Side-chain changes in a nanobody modelled against a YafQ family toxin

The starting design was a 116-residue nanobody set against the helices and strands of a YafQ family toxin from a type II toxin-antitoxin system of Pseudomonas aeruginosa.

Target: MNREAVLHEQFKRELHNEKQAGRDLTKLKQAMQILSQGGVLPFEYCDGPLVSGQGSHTCVVGIGLHLIYKVDVEMGWVVFARLGSSSIFE

Starting design: QVQLVESGGGLVQPRGSLRLSCAASGFTFSTHVVSWYRQAPGKEREMVSTIFVILDLTNYSDSVKGRFTISRDNAKNTVYLHMNSLKPEDTAVYYCNASDESGPPWGQGTQVTVSS

Predicted structure:
Amino acid sequence: MNREAVLHEQFKRELHNEKQAGRDLTKLKQAMQILSQGGVLPFEYCDGPLVSGQGSHTCVVGIGLHLIYKVDVEMGWVVFARLGSSSIFE
Amino acid sequence: QVQLVESGGGLVQPRGSLRLSCAASGFTFSTHVVSWYRQAPGKEREMVSTIFVILDLTNYSDSVKGRFTISRDNAKNTVYLHMNSLKPEDTAVYYCNASDESGPPWGQGTQVTVSS
Repeated sequence: MNREAVLHEQFKRELHNEKQAGRDLTKLKQAMQILSQGGVLPFEYCDGPLVSGQGSHTCVVGIGLHLIYKVDVEMGWVVFARLGSSSIFE
Repeated sequence: QVQLVESGGGLVQPRGSLRLSCAASGFTFSTHVVSWYRQAPGKEREMVSTIFVILDLTNYSDSVKGRFTISRDNAKNTVYLHMNSLKPEDTAVYYCNASDESGPPWGQGTQVTVSS
């Protein structure tokens, strides 16, 4: 079941920064595709709930690269909120 | 003003092809998620295809995968839906939309009719 994908403005900025740095975004693209198609991430992404709650998740989408996203099951959305090093958790 | 305009619909024979266009004005697609939806008479609007423009990443519903292709032309600020191997069940009004909290309103859509 496809989900409507929403990109937070901070995610867009952070994505731009990672692209400018020449980061390999292959795992990120795969994760975003799976999540947008209504799937769950495979084990290798180390997907888990973000401690702050509210249904947000964190996962690893590259060496030192983390994604924060949220699935709104009621609305059928997946929101891509943050992308970057472990500093996005501060 | 922020606006999306769909075009390229028409009447087509089964197994035919069409290219739909989604042109944006008042904003640029370059950082957006753009999706095509369709609504057949008496049915709910359903997502057909999505492109994450920043990443050139595309998704398709199962009903159109392998037959439809979404693409973009940043210079023209336009997203396309290339529809091949059309079937009567593809008959619908097709809409595009950009995912954004303050994104553009839905346009009028473009009618695609595949004769049976």

With each chain numbered sequentially, CDR2 residues Phe52, Ile54, Leu55 and Leu57 covered a target patch that included Leu7, Leu15 and Met32. CDR1 lay beside target Lys12, and CDR3 beside the target's N-terminal strand. All structures and outcomes were computed, and none was tested by experiment. Each round altered the incumbent, the best design so far, and was compared with it.

Round 1 changed Thr31 to Asp and Ile54 to Pro. Thr31 had touched target Lys12, while Ile54 had rested on target Leu15 and made a backbone hydrogen bond to Lys19. Introduced into this binder, the pair was a large setback for predicted binding. No reliable pose emerged. Since proline restricts the backbone, it may have distorted CDR2, although the changes were not separated.

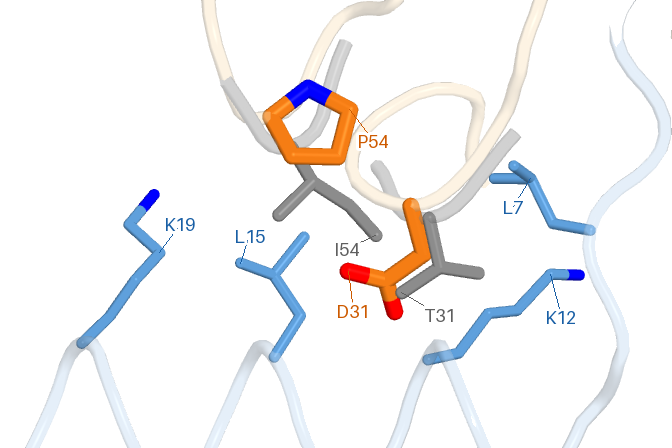
Ile54 to Pro and Thr31 to Asp near target Lys12, Leu15 and Lys19, with old side chains gray, new ones orange and target residues blue. Throughout, dashed lines are the polar contacts of just the one model drawn; the discussion ignores those that don't recur across predictions.

Round 2 changed Val33 to Leu and Leu57 to His. Val33 had contacted target Leu7, and Leu57 target Lys29 and Gln33. The modelled interaction suffered badly, and the binder could not be placed with confidence. Crowding by the larger leucine or poorer packing by the polar histidine could have been responsible.

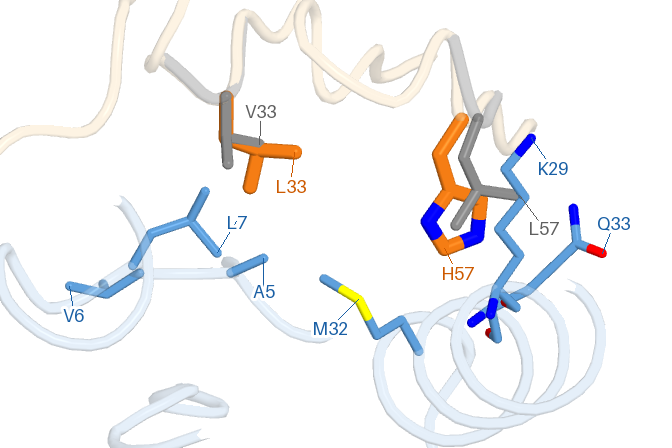
Leu57 to His and Val33 to Leu, overlaid on the earlier pose, near target Leu7, Lys29 and Gln33.

Round 3 changed Leu57 to Gln and Ser99 to His. Leu57 had lain against target Lys29 and Gln33, and Ser99 had hydrogen-bonded to the backbone of target Ala5. Engagement was predicted to be severely impaired. Without a dependable pose, the loss of a nonpolar side chain could not be distinguished from added bulk beside the target strand.

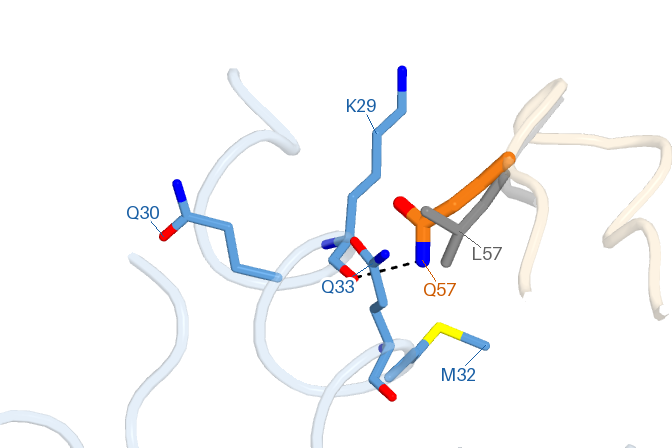
Leu57 to Gln beside target Lys29, Met32 and Gln33.

Round 4 changed Gly103 to Arg at a CDR3 position that had made no stable target contact. In the modelled complex, this was an affinity-enhancing change, and the variant became the incumbent. Arg103 formed a salt bridge with target Glu4. Reaching that carboxylate with a long, positive side chain apparently outweighed the loss of Leu55's backbone hydrogen bond to target Lys29 and the approach of binder Glu101 to the similarly charged target Glu9.

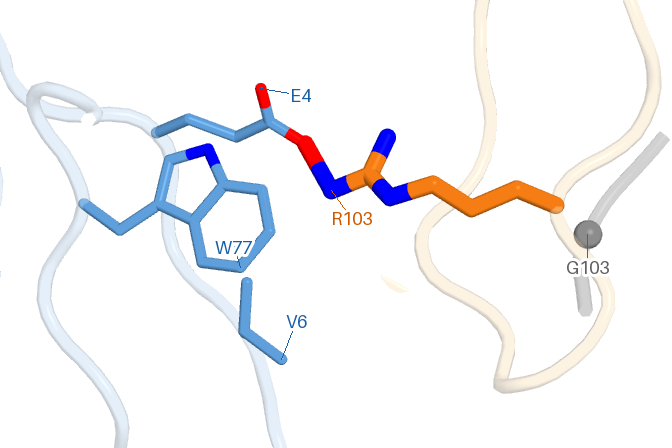
Gly103 to Arg beside target Glu4, Val6 and Trp77.

Round 5 changed Asp100 to Ser, removing a negative charge that had sat near target Glu9. According to the prediction, the binder was about as good as before at holding the target, and the incumbent stayed. Ser100 grazed target Val6 and Ser99 met target Glu4, but Thr31 lost its packing against target Lys12. Any relief of repulsion seemed to be small or offset.

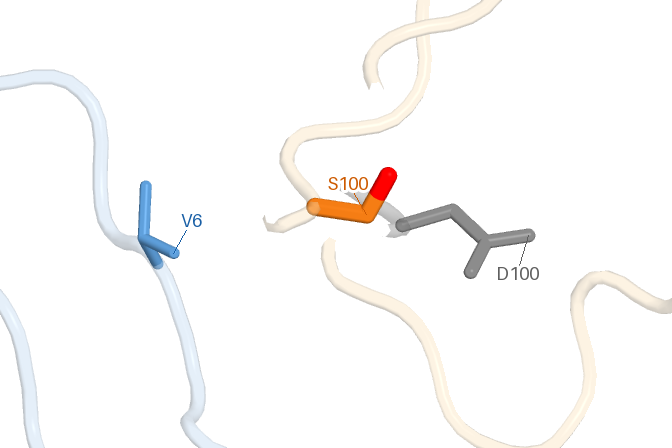
Asp100 to Ser beside target Val6.

Round 6 changed Thr31 to Asp, Arg103 to Gly and Pro104 to Tyr. Thr31 had leaned on target Lys12, Arg103 had paired with target Glu4, and Pro104 had lacked a consistent partner. The combination was neutral for predicted binding and was not kept. Asp31 made a backbone hydrogen bond to target Lys12, while neither Gly103 nor Tyr104 held a contact. One of the other changes may have compensated for the missing salt bridge.

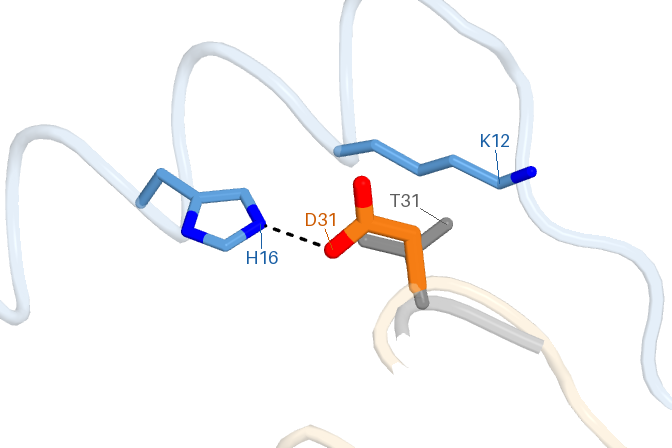
Thr31 to Asp beside target Lys12 and His16.

Round 7 changed Phe29 to Ile, Thr31 to Asp and Phe52 to Ile. Phe29 had made no lasting contact, Thr31 had touched target Lys12, and Phe52 had covered target Ala5 and Met32. The computed interaction benefited, and all three changes were carried forward. Asp31 hydrogen-bonded to target His16 and, through its backbone, to Lys12. Ile52 settled against target Ala5 and Leu7, Leu57 reached target Met32, and Ile29 remained unengaged. The new polar contact and a closer aliphatic fit were both plausible contributors.

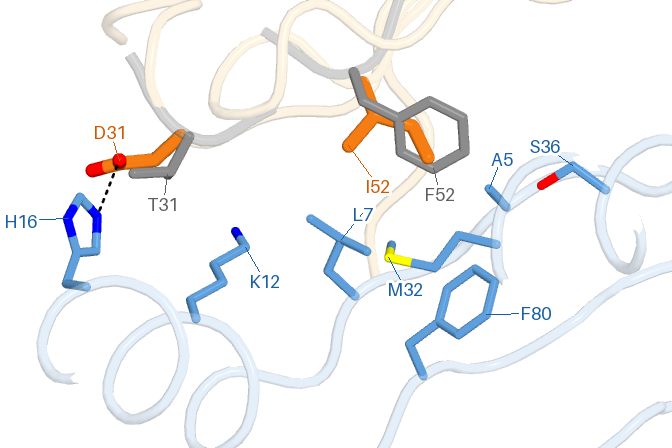
Phe52 to Ile and Thr31 to Asp among target Ala5, Leu7, Lys12, His16 and Met32.

Round 8 changed Ile52 to Val and Thr58 to Arg. Ile52 had pressed against target Ala5 and Leu7, and the Thr58 backbone had bonded to target Gln33. Engagement was predicted to be impaired. Arg58 kept the backbone bond, but Val52 only brushed target Leu7 and Met32, and Asp31 lost its bond to target His16. Valine, one carbon smaller, probably underfilled the hydrophobic site.

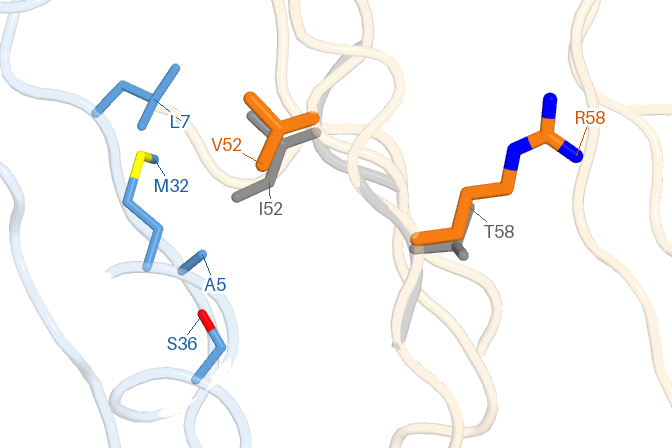
Ile52 to Val and Thr58 to Arg with target Ala5, Leu7 and Met32.

Round 9 changed Asp31 to Gly, at a position hydrogen-bonded to target Lys12 and His16. For the modelled complex, this was an affinity-reducing change. The backbone bond to Lys12 survived and the bond to His16 disappeared, suggesting that the aspartate side chain itself contributed, though glycine may also have loosened the loop.

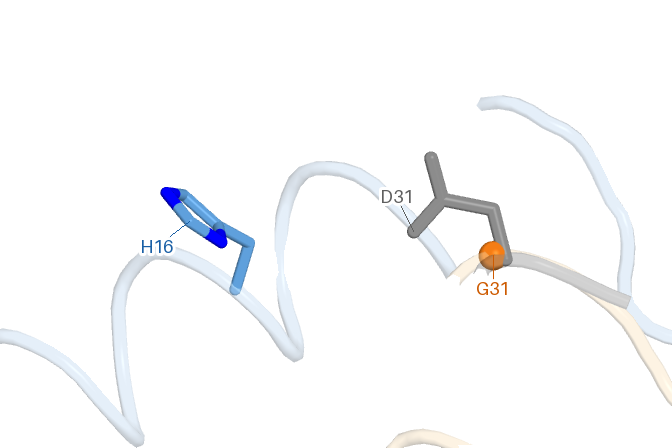
Asp31 to Gly beside target His16.

Round 10 changed Ile54 to Leu, Leu55 to Trp and Leu57 to Thr. Together the old residues had contacted target Leu15, His16, Lys19, Lys29, Met32 and Gln33. By the prediction, the binder became much worse at holding the target. Trp55 kept leucine's packing partners and added target Leu25 and Leu28, but Thr57 retained only Gln33, and the backbone hydrogen bonds from binder positions 54, 55 and 58 vanished. The bulky indole may have displaced the loop even while touching more of the target.

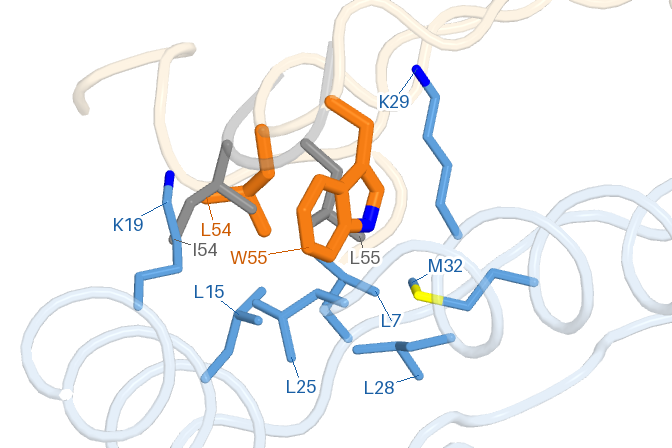
Leu55 to Trp and Ile54 to Leu among target Leu15, Leu25, Leu28, Lys29 and Met32.

Round 11 changed Ile54 to Ser, Thr58 to Ser and Asn59 to Val. Ile54 had rested on target Leu15 and His16, Thr58 had bonded to target Gln33, and Asn59 to Gln33 and Gln37. The set was roughly neutral for predicted binding and was not adopted. Ser54 and Ser58 preserved the backbone bonds to target Lys19 and Gln33, and Val59 met target Ser36, although Asp31 lost its bond to target His16. Backbone placement thus seemed more important than side-chain size at positions 54 and 58.

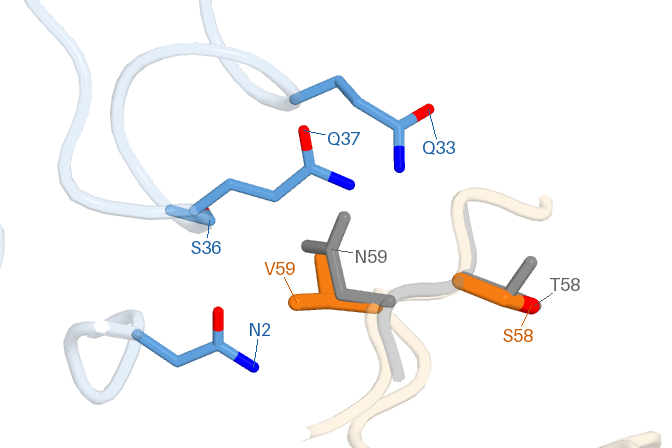
Asn59 to Val and Thr58 to Ser near target Gln33, Ser36 and Gln37.

Round 12 changed Leu55 to Arg and Ser99 to Ala. Leu55 had nestled among target Leu15, Lys29 and Met32, and Ser99 had touched target Glu4. The predicted interaction suffered greatly, leaving no trustworthy pose. A positive charge in a largely nonpolar site next to a lysine was a likely cause, though it was not tested alone.

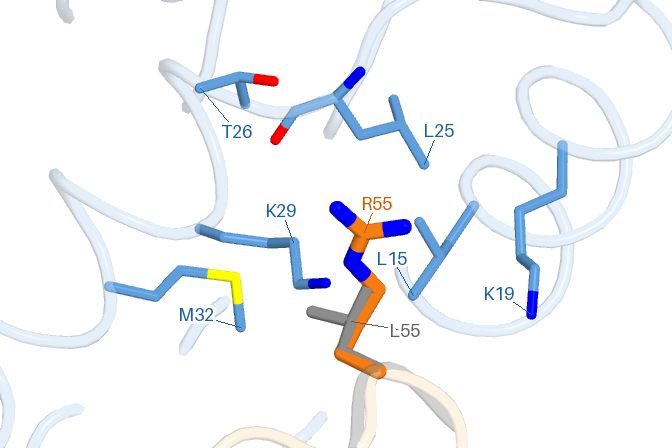
Leu55 to Arg, overlaid on the earlier pose, near target Leu15, Lys19, Lys29 and Met32.

Round 13 changed Asn59 to Gln and Arg103 to Lys. Asn59 had hydrogen-bonded to target Gln33 and Gln37, and Arg103 had paired with target Glu4. With these changes, modelled engagement was impaired. Lys103 maintained the salt bridge and Gln59 switched to target Ser36, while Met47 and Ile52 lost their packing against target Glu4 and Ala5, respectively. These conservative substitutions may have shifted how the binder sat.

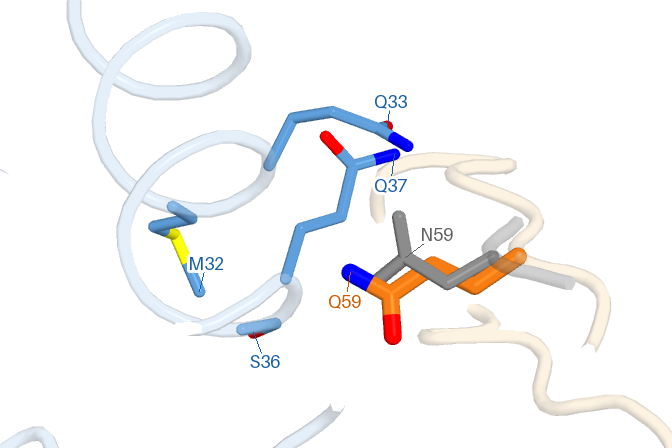
Asn59 to Gln near target Gln33, Ser36 and Gln37.

Round 14 changed Ile52 to Tyr, Leu57 to Trp and Asn59 to Asp. On the target, Ile52 had contacted Ala5 and Leu7, Leu57 had spanned Lys29, Met32 and Gln33, and Asn59 had bonded to Gln33 and Gln37. The combination sharply reduced expected affinity. Asp59 kept those bonds, but Tyr52 touched only Met32, Trp57 lost Met32, and framework Tyr37 and Met47 parted from target Glu4. The large rings probably disturbed the fit more than new CDR3 contacts could repay.

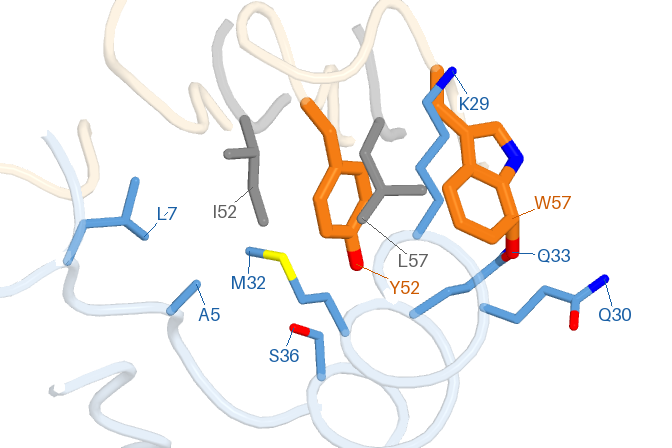
Leu57 to Trp and Ile52 to Tyr among target Ala5, Leu7, Lys29, Met32 and Gln33.

Round 15 changed Asp31 to Tyr, replacing the residue bonded to target Lys12 and His16. The prediction made this binder worse at holding the target. Tyr31 both lay against His16 and hydrogen-bonded to it, but the backbone bond to Lys12 was gone. Accommodating the ring may have pulled CDR1 out of position.

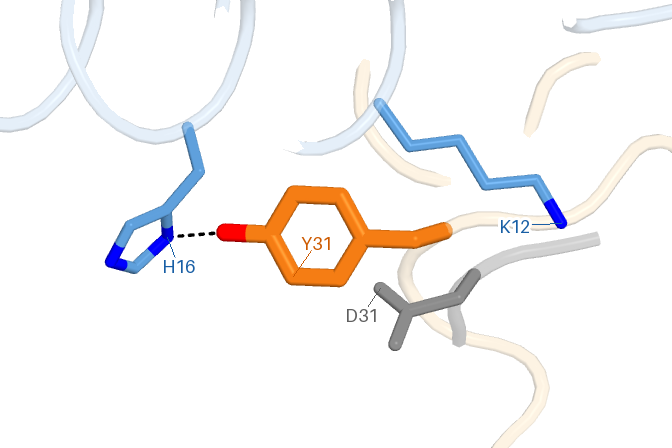
Asp31 to Tyr beside target Lys12 and His16.

Round 16 changed Leu55 to Asn, where the leucine had fitted among target Leu15, Lys29 and Met32. This single change was a major setback for predicted binding. Asn55 retained the backbone bond to Lys29 but none of the packing. Because asparagine is polar and only somewhat smaller, the result pointed to hydrophobic contact as this position's main contribution.

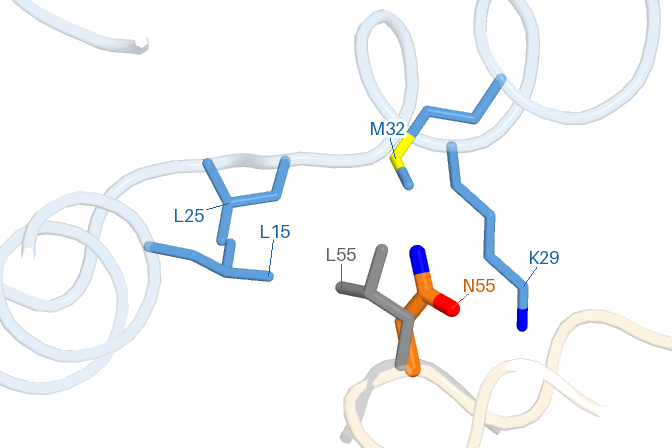
Leu55 to Asn among target Leu15, Leu25, Lys29 and Met32.

Round 17 changed Ser99 to Pro and Asp100 to Ser. Ser99 had touched target Glu4, while Asp100 had no persistent contact in this incumbent. The modelled interaction benefited, and the variant became the incumbent. Pro99 stayed against Glu4, binder Tyr37 gained packing there, and Ser100 skimmed target Val6 and Trp77. Proline may have steadied CDR3, since Ser100 alone had been neutral, although that test used an earlier incumbent.

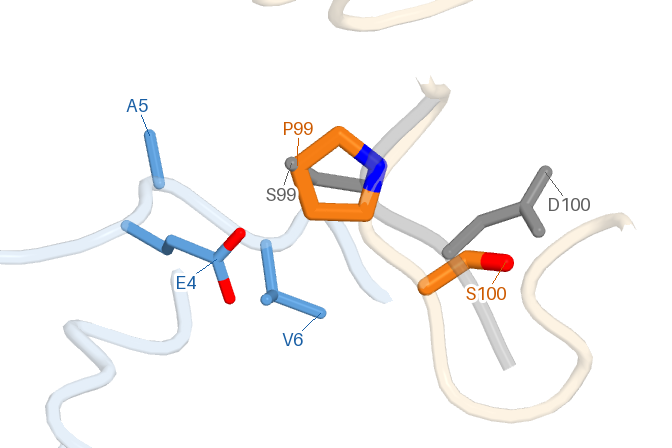
Ser99 to Pro and Asp100 to Ser beside target Glu4, Ala5 and Val6.

Round 18 changed Ile52 to Phe, Ser100 to Asp and Arg103 to Gly. Ile52 had contacted target Ala5, Leu7 and Met32, Ser100 had lightly met target Val6 and Trp77, and Arg103 had paired with target Glu4. Engagement was predicted to be greatly impaired. Phe52 lost Leu7 and the Glu4 salt bridge disappeared, while Asp100 paired with target Lys12 but lay near target Glu9. The new ion pair apparently could not offset the combined losses and repulsion.

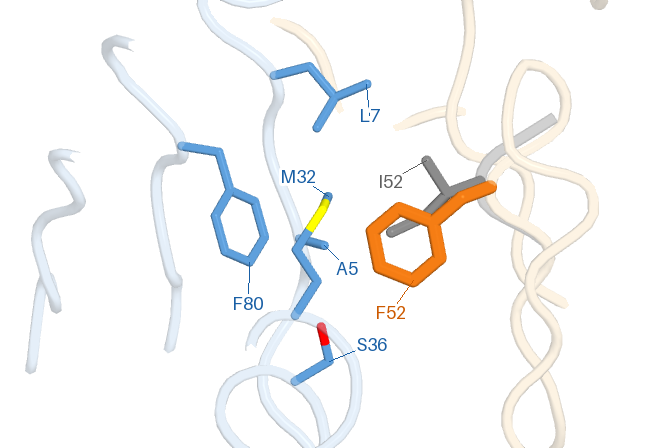
Ile52 to Phe among target Ala5, Leu7, Met32 and Phe80.

The best design overall came from round 17 and had far better predicted binding than the start, with a confidently modelled interface. It carried Phe29 to Ile, Thr31 to Asp, Phe52 to Ile, Ser99 to Pro, Asp100 to Ser and Gly103 to Arg.

Final design: QVQLVESGGGLVQPRGSLRLSCAASGFTISDHVVSWYRQAPGKEREMVSTIIVILDLTNYSDSVKGRFTISRDNAKNTVYLHMNSLKPEDTAVYYCNAPSESRPPWGQGTQVTVSS

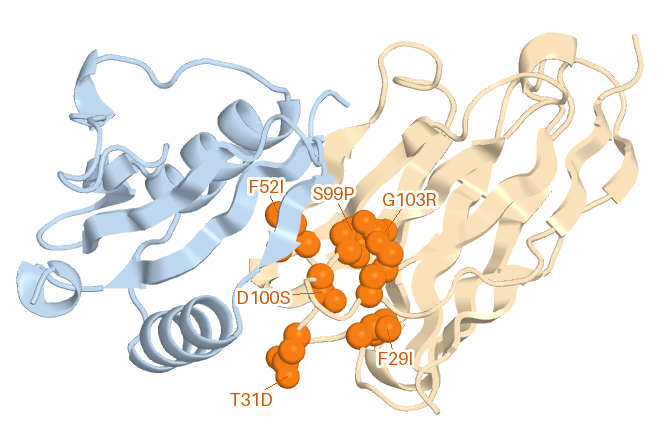
The final complex, with the target pale blue, the binder pale orange and side chains that differ from the start as orange spheres.

Against this target, the predictions favored medium-sized aliphatic side chains in CDR2: most clearly Leu55 against target Leu15, Lys29 and Met32, together with Ile52 over target Ala5 and Leu7, and Leu57 by target Met32 and Gln33. Around that core they favored Asp31 for hydrogen bonds to target Lys12 and His16, and Arg103 for a salt bridge to target Glu4, with Pro99 and Ser100 favored as a pair. Binder positions 54, 58 and 59 tolerated a joint substitution that preserved the backbone hydrogen bonds. The predictions disfavored a polar residue at binder position 55 and glycine or tyrosine at 31. On the weaker evidence of combined changes, they also disfavored aromatic rings at 52, 55 or 57, valine at 52, proline at 54, arginine at 55 and polar side chains at 57.